# Minibinder designs against a Xenorhabdus phage integrase SAM-like domain

The target was a phage integrase SAM-like domain-containing protein from Xenorhabdus.

Target sequence: MLRRAEKISWDELLEEYFRSHMLRPTTKRSYDEVKRGFVNFMGETMLPEEVTHRDVLRWRCYLLGQKKQSVHSWNNKVVHLWAIFNFGIEKRLLPNSQNPFNGVTGKK

Starting design: SLEDFLKKNYTDEQIMAMFIVVGYQLFGIDGDDEDDDDEDTRAFRSFMRSVLGDAYEQVSKMDLDEVFELFNKNPQLMKGKTMLQNYFQQ

This is the structural model for those sequences.
């Protein structure tokens, strides 16, 4: 049988991203924190490839509307996840044709 | 040099898009000059202004959605962005 699952986990995706980028420890921590926040919102069983644009918009509504986070805080989260997903799509670690984090940032 | 490579291969708008993304990711930069910038952040801003020169004011008005759209339409920008990001890692 095929040894690998075709479906990459969040931790595996981040590990691949960190392997390809020489990031400072504080920057790596920021990526981990943003990922944890999104996974906690979506549910521990959701895989990166299952994330839809609508899921991201629901997270935005939650963070800006209910948690009252600033637009700056939201945009910072988006940039981190957008970068991870662009990387995953480019390296064919994700089967997605489009990045679900496109078009979701806020204006300052 | 990195500056020469970027200027040879990308437009000023594309280079600014790379700087905006890298600035957010590495330094939390989300706008104009902040008095509380640390030394590394100031060096990043200085390099950005040096690379873009007079063009800086013309291209500095893009928001993140415009930046992401530029990347979506121009996948080759990811190479330059990665090079820039790695340049500012120690």
């Amino acid at each position: 049988m095929l040894r690998r699952a075709e479906k990459i986990s969040w931790d595996e995706l981040l590990e691949e991203y960190f392997r390809s980028h020489m990031l400072r420890p504080t920057t790596k921590r920021s990526y981990d924190e943003v990922k944890r926040g999104f996974v906690n919102f979506m549910g521990e069983t959701m895989l990166p490839e299952e994330v839809t644009h609508r899921d991201v918009l629901r997270w935005r509504c939650y963070l800006l509307g209910q948690k009252k986070q600033s637009v700056h805080s939201w945009n910072n989260k988006v940039v981190h996840l957008w970068a991870i997903f662009n990387f995953g799509i480019e390296k064919r670690l994700l089967p997605n044709s489009q990045n679900p984090f496109n078009g979701v940032t806020g204006k300052k | 040099s990195l500056e020469d490579f970027l200027k040879k291969n990308y437009t000023d708008e594309q280079i600014m898009a790379m700087f905006i993304v890298v600035g957010y990711q590495l330094f939390g930069i989300d706008g104009d000059d902040e008095d509380d910038d640390d030394e590394d952040t100031r060096a990043f801003r200085s390099f950005m202004r040096s690379v873009l020169g007079d063009a800086y004011e013309q291209v500095s008005k893009m928001d993140l959605d415009e930046v992401f759209e530029l990347f979506n339409k121009n996948p080759q920008l990811m190479k330059g962005k990665t090079m820039l990001q790695n340049y500012f890692q120690q």

Every structure and outcome here reflects a model's prediction of the interface, and none was measured in a laboratory.

## Helices 5 and 2

The first design swapped D to Y at position 65, in binder helix 5, and was predicted to be neutral. D65 had rested against target G103 and hydrogen-bonded to T105, including its backbone, whereas the tyrosine only grazed T105. The contacts did not explain why losing those bonds cost so little. The starting design remained the running best.

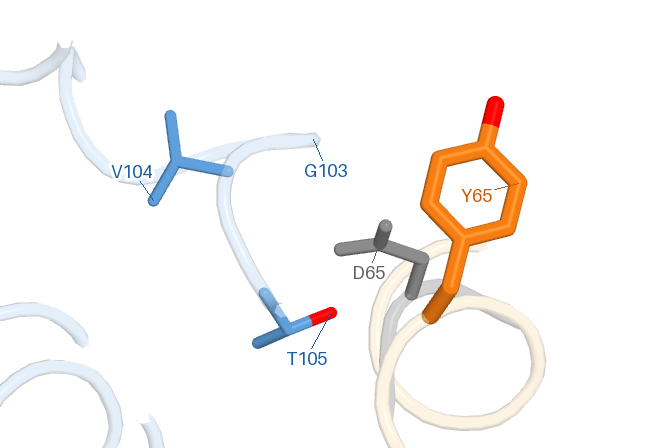
D to Y at position 65 near target G103, V104 and T105, with the old side chain in gray, the new one in orange and target residues in blue. These views use one predicted model apiece and draw its polar contacts as dashes; the discussion ignores those that don't recur across predictions.

The next design combined D to E at position 4, V to I at position 21 and M to A at position 83, and predicted affinity rose. Only position 21, in helix 2, had steady contact with the target, lying against W82 both before and after. The slightly larger isoleucine may have suited that aromatic surface, but no swap was tested alone, and the contacts offered no clear reason for the gain. Binder F68 even lost its contact with target T105. All three swaps were carried forward in the new running best.

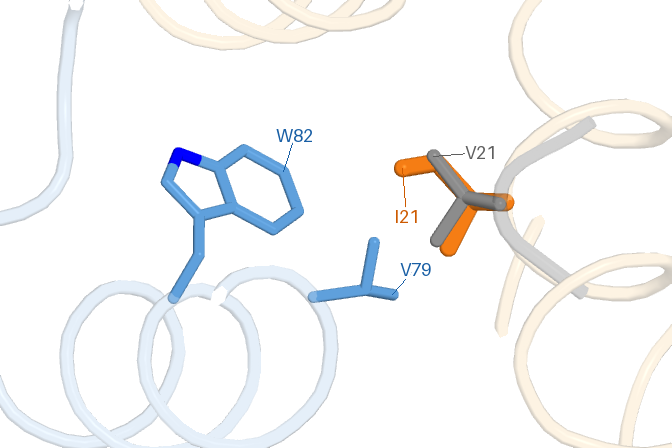
V to I at position 21, beside target V79 and W82.

## Helix 2, the adjoining loop and swaps across the interface

Swapping L to W at position 26, in helix 2, was predicted to be strongly deleterious. The leucine had only brushed target T27, while the tryptophan lay against L23, R24 and T27. Some contacts appeared elsewhere, but binder I21 came away from target W82, and binder Q89 lost its hydrogen bond to the R24 backbone. The bulky ring probably intruded on the patch that Q89 used, and the swap was dropped.

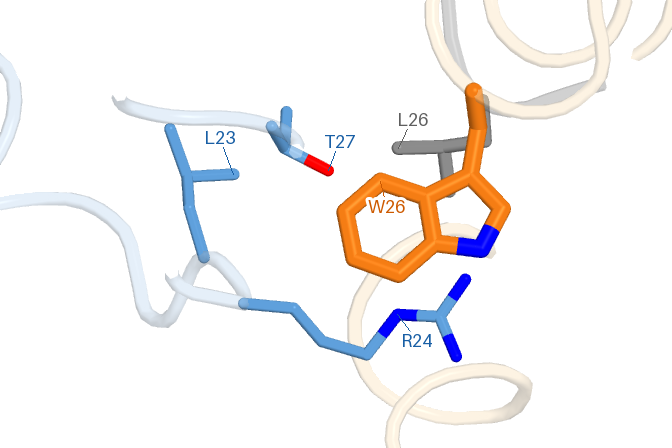
L to W at position 26, with target L23, R24 and T27.

A design with Q to F at position 25, D to L at position 30 and Q to L at position 85 was expected to be a much weaker binder. Binder Q25 had hydrogen-bonded to target Y31 and touched V79, while the phenylalanine met target A83 instead. Binder D30, in the loop after helix 2, had formed a hydrogen bond with target H72 and a salt bridge with K108, and leucine kept neither. In helix 6, the contact between position 85 and target L23 became faint, and nearby Q89 lost its backbone bond. Replacing polar groups with hydrocarbon plausibly removed specific anchors, though the blame could not be divided among the swaps.

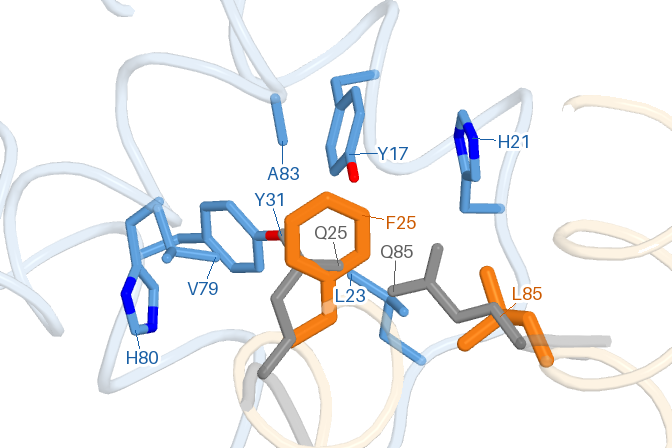
Q to F at position 25 and Q to L at position 85, among target H21, L23, Y31, V79 and A83.

Predicted affinity fell sharply with G to Y at position 28, F to V at position 68 and Q to Y at position 89. The model could not place this binder reliably, so only the old contacts offered clues. Binder G28 had sat lightly against target H72, F68 had covered V78, V79 and W82, and Q89 had bonded to the R24 backbone. Crowding the loop, shrinking a hydrophobic side chain or losing the amide could each have contributed.

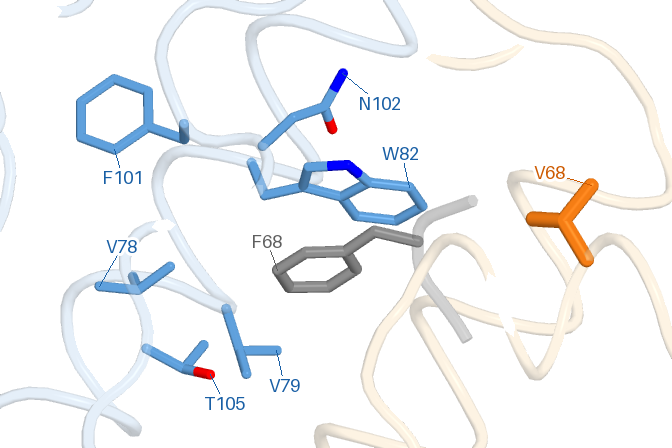
F to V at position 68, overlaid on the earlier design's pose near target V78, V79 and W82.

Pairing D to H at position 30 with T to N at position 82 was predicted to be very damaging. Here too the binding arrangement was uncertain. Binder T82, in helix 6, had made only glancing contact with target H21, whereas D30 had engaged H72 and K108. Histidine cannot offer a negative charge to a lysine, which made position 30 the likelier cause, although it was not isolated.

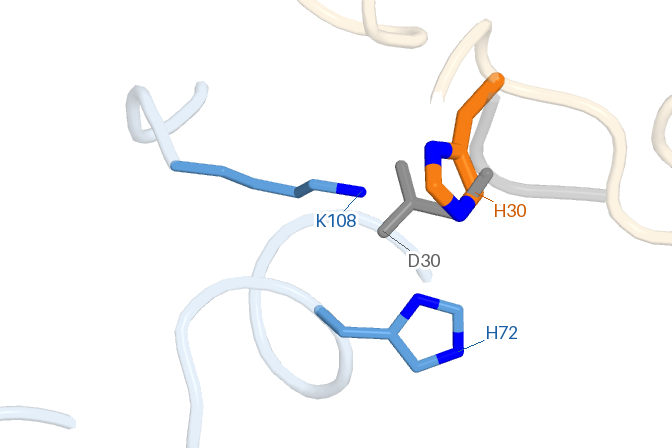
D to H at position 30, overlaid on the earlier design's pose beside target H72 and K108.

## Helices 5 and 6

The design with N to D at position 72 and K to I at position 81 was inferior by the score. Binder position 72, in helix 5, kept its hydrogen bond to target N102. Position 81, in helix 6, gave up only faint contacts with target Y17, H21 and A83. These small differences did not account for the decline, and neither swap was kept.

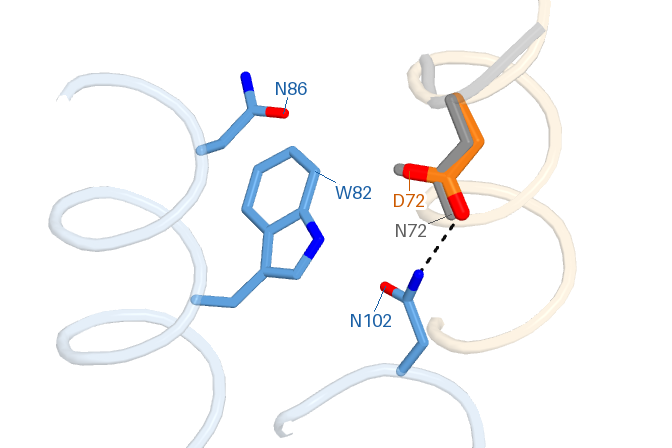
N to D at position 72, with target W82, N86 and N102.

Together, D to L at position 65, F to P at position 71 and Q to A at position 89 were predicted to be severely deleterious. No dependable pose emerged. The swaps removed side chains that had engaged target T105, W82 and R24, respectively. Proline also lacks the backbone NH that a helix relies on and may have distorted helix 5, so there were several possible causes.

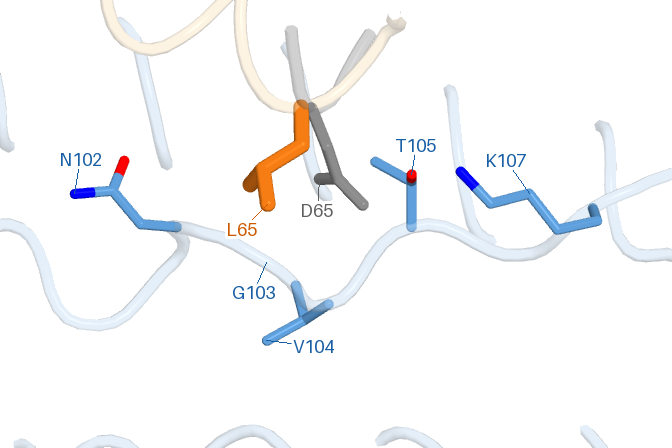
D to L at position 65, overlaid on the earlier design's pose along target G103, V104 and T105.

With Q to F at position 89 alone, predicted affinity fell. The phenylalanine, at the end of helix 6, still touched target L23 and R24 and also reached M22, but it could not hydrogen-bond to the R24 backbone. The broader contact apparently did not make up for that bond, which suggested that this target loop suited a polar partner.

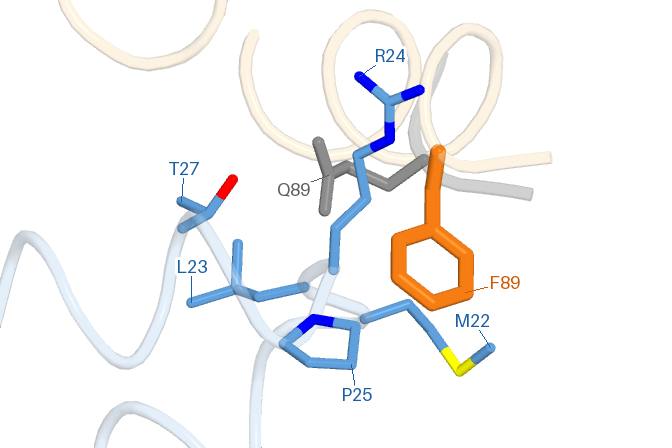
Q to F at position 89, against target M22, L23 and R24.

The single swap of D to H at position 65 gave a design expected to be a far weaker binder. The aspartate had fitted against target G103 and T105 and hydrogen-bonded to T105. With histidine, the model found no convincing placement. A small carboxylate is well suited to accepting bonds from a threonine hydroxyl or an exposed backbone, and the ring may have been a poorer fit in this version of the binder.

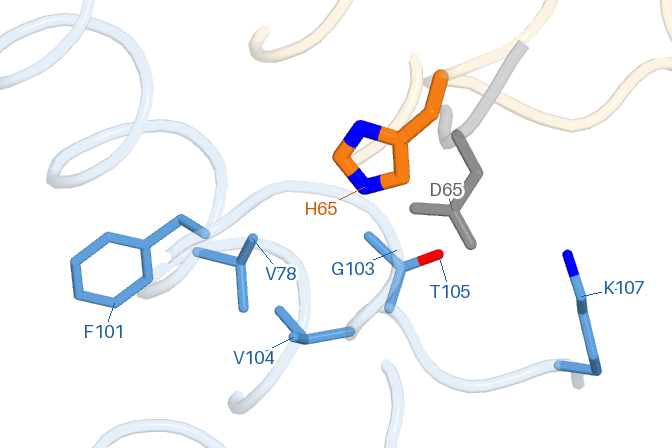
D to H at position 65, overlaid on the earlier design's pose near target G103, V104, T105 and K107.

The swap of D to Y at position 65, now made on the running best, was predicted to be highly damaging. It removed the aspartate's bond to target T105 and left the pose in doubt. The same swap had been neutral in the starting design, so tolerance for a ring here seemed to depend on the rest of the binder. The contacts did not show how the swaps at positions 4, 21 and 83 could have changed that tolerance.

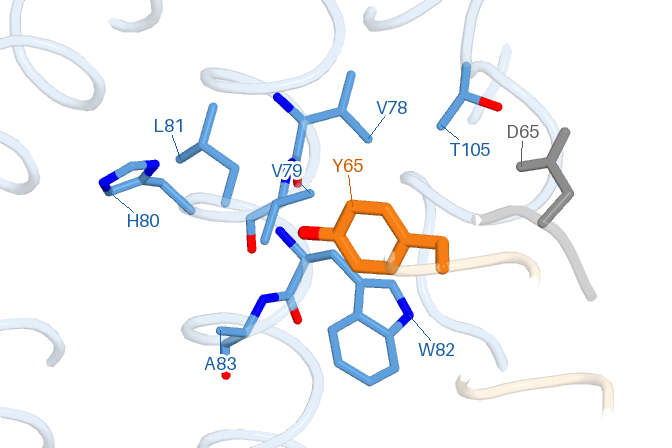
D to Y at position 65, overlaid on the earlier design's pose, with target V78, V79, W82 and T105 among the residues drawn.

Changing Q to L at position 89 made the design far inferior by the score. Leucine stayed against target R24 but lost both the backbone hydrogen bond and the contact with L23. Binder D65 also sat less closely against target T105. Both nonpolar residues tested alone at position 89 therefore lacked the bond, and leucine may have fared worse than phenylalanine because it also covered less of the loop.

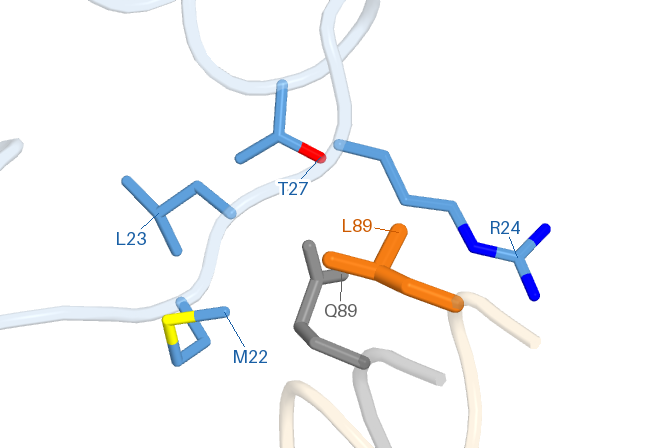
Q to L at position 89, with target M22, L23, R24 and T27.

## The patch around target V79 and W82

Swapping F to L at position 68, in helix 5, was predicted to be beneficial. Phenylalanine had spanned target V78, V79 and W82, while leucine kept only W82. However, the backbones of binder Y24 and G28 gained hydrogen bonds to target N76 and H72, respectively. The smaller side chain may have let helix 2 and its loop settle closer while keeping the patch hydrophobic. This design became the running best.

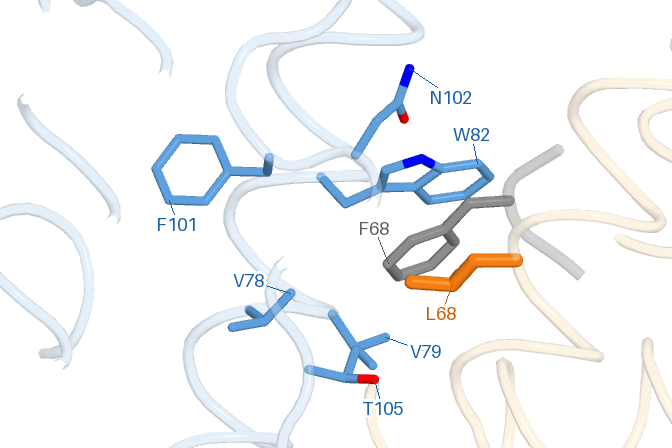
F to L at position 68, facing target V78, V79 and W82.

The following design made M to K at position 16 and L to F at position 68, and was predicted to be advantageous. The restored ring lay against target V78, V79, W82 and T105. Position 16, in helix 2, had no lasting target contact as either residue. Since phenylalanine had previously ranked below leucine, the gain could not simply be credited to its return. The lysine was the only difference from the earlier running best that carried F68, which pointed to an indirect benefit that the contacts did not explain. Both swaps were carried forward in the new running best.

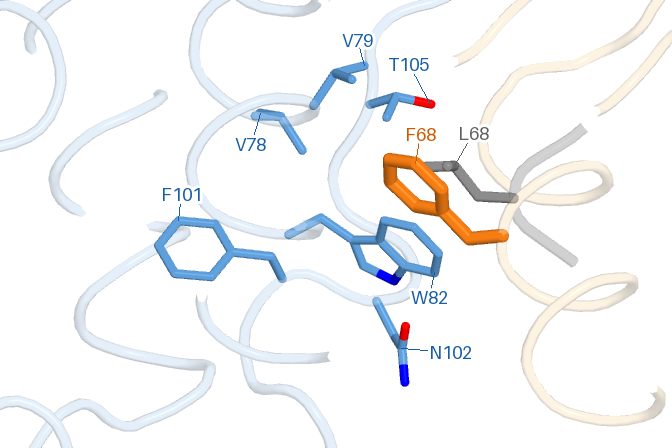
L to F at position 68, with target V78, V79, W82 and T105.

## The outer helices and the contact surface

Combining E to R at position 3 with Q to K at position 58 was predicted to be deleterious. Neither site, in helices 1 and 4, touched the target steadily before or after. Binder I21 gained contact with target W82, but the Q25 backbone lost a hydrogen bond to H80 and F68 left T105. Both swaps made the binder more positive, which may have been unhelpful against a target rich in lysine and arginine.

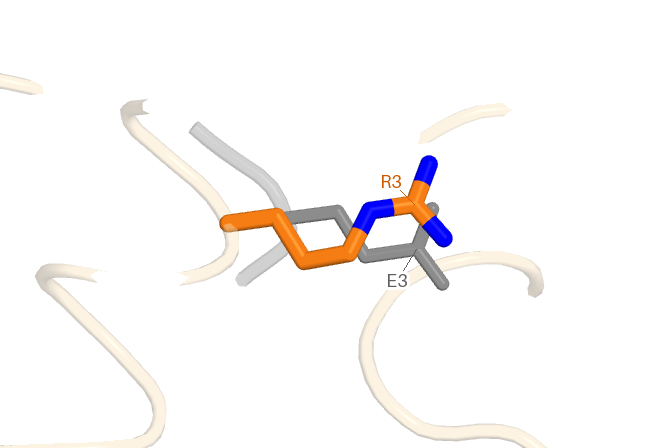
E to R at position 3, with no target residue near enough to draw.

Predicted affinity dropped steeply for D to M at position 30 together with F to Y at position 68. The model had little confidence in the resulting complex. Methionine could not reproduce the aspartate's side-chain bond to target H72, and tyrosine added a hydroxyl beside the largely nonpolar V78, V79 and W82. Either could have been responsible.

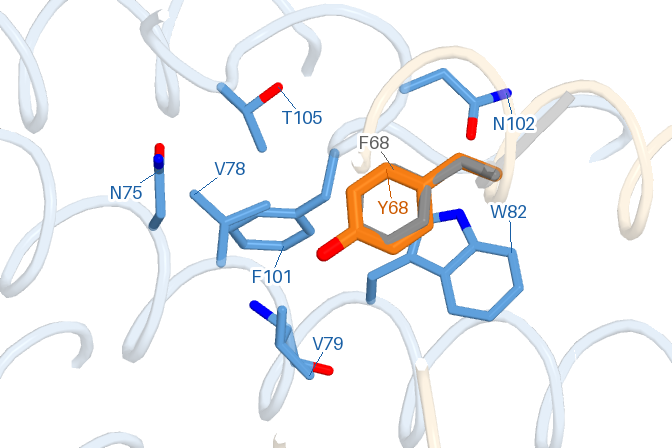
F to Y at position 68, surrounded by target V78, V79, W82 and T105.

The swap of K to A at position 81 was predicted to be tolerated, with essentially no change. In the running best, this helix 6 lysine had hydrogen-bonded to target Y17, and alanine made no steady contact. The bond seemed to contribute little, perhaps because a flexible lysine is about as well satisfied by water. The running best kept K81.

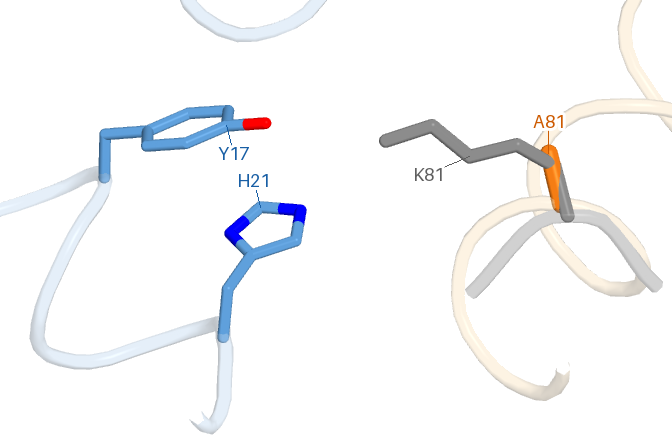
K to A at position 81, near target Y17 and H21.

A design with E to R at position 3, G to V at position 31 and Q to K at position 58 was predicted to be neutral. None of these residues engaged the target directly. In the loop holding position 31, binder D30 drew back from target H72 and K108, while D33 gained a salt bridge to K108. The other two swaps had been deleterious without V31, so the valine may have offset them by reshaping the loop. The running best stayed as it was.

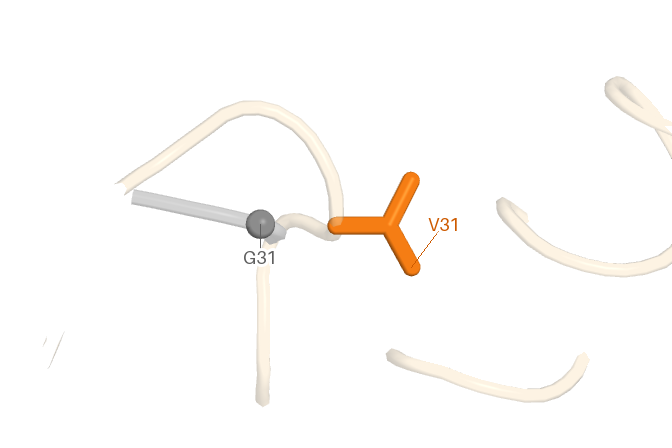
G to V at position 31, with no target residue close enough to show.

## What the target wants from a binder

The best design overall carried D to E at position 4, M to K at position 16, V to I at position 21 and M to A at position 83. It was expected to be a much stronger binder than the starting design, and its interface was modelled with confidence.

Final design: SLEEFLKKNYTDEQIKAMFIIVGYQLFGIDGDDEDDDDEDTRAFRSFMRSVLGDAYEQVSKMDLDEVFELFNKNPQLMKGKTALQNYFQQ

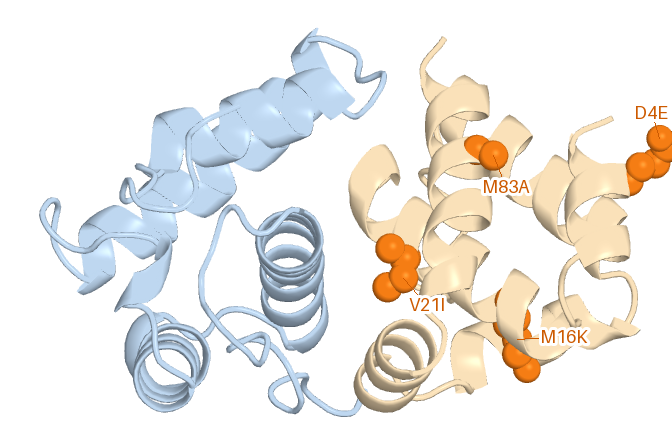
The final complex, with the target in pale blue, the binder in pale orange and the side chains that differ from the start as orange spheres.

The predictions favored a hydrophobic center over target V78, V79 and W82, supplied by binder I21, Y24, L64, F68 and F71. Position 68 worked with phenylalanine or leucine, while valine and tyrosine appeared only in poorly ranked combinations.

Around that center, the predictions favored polar side chains matched to particular target groups. The best evidence was for Q89, bonded to the R24 backbone, and for D65, bonded to the loop around T105, although the starting design had tolerated tyrosine there. Binder D30 against target H72 and K108, and Q25 against target Y31, also looked worth keeping, but were changed only alongside other swaps. The modelled salt bridges from binder D40 to target R24 and from D63 to K107 went untested, and the bond from K81 to target Y17 appeared dispensable.

The predictions argued against tryptophan at position 26, nonpolar residues at position 89 and, once the first swaps had been adopted, histidine or tyrosine at position 65. At positions 26 and 89, a large hydrophobic side chain that covered more of the target did not make up for a lost hydrogen bond.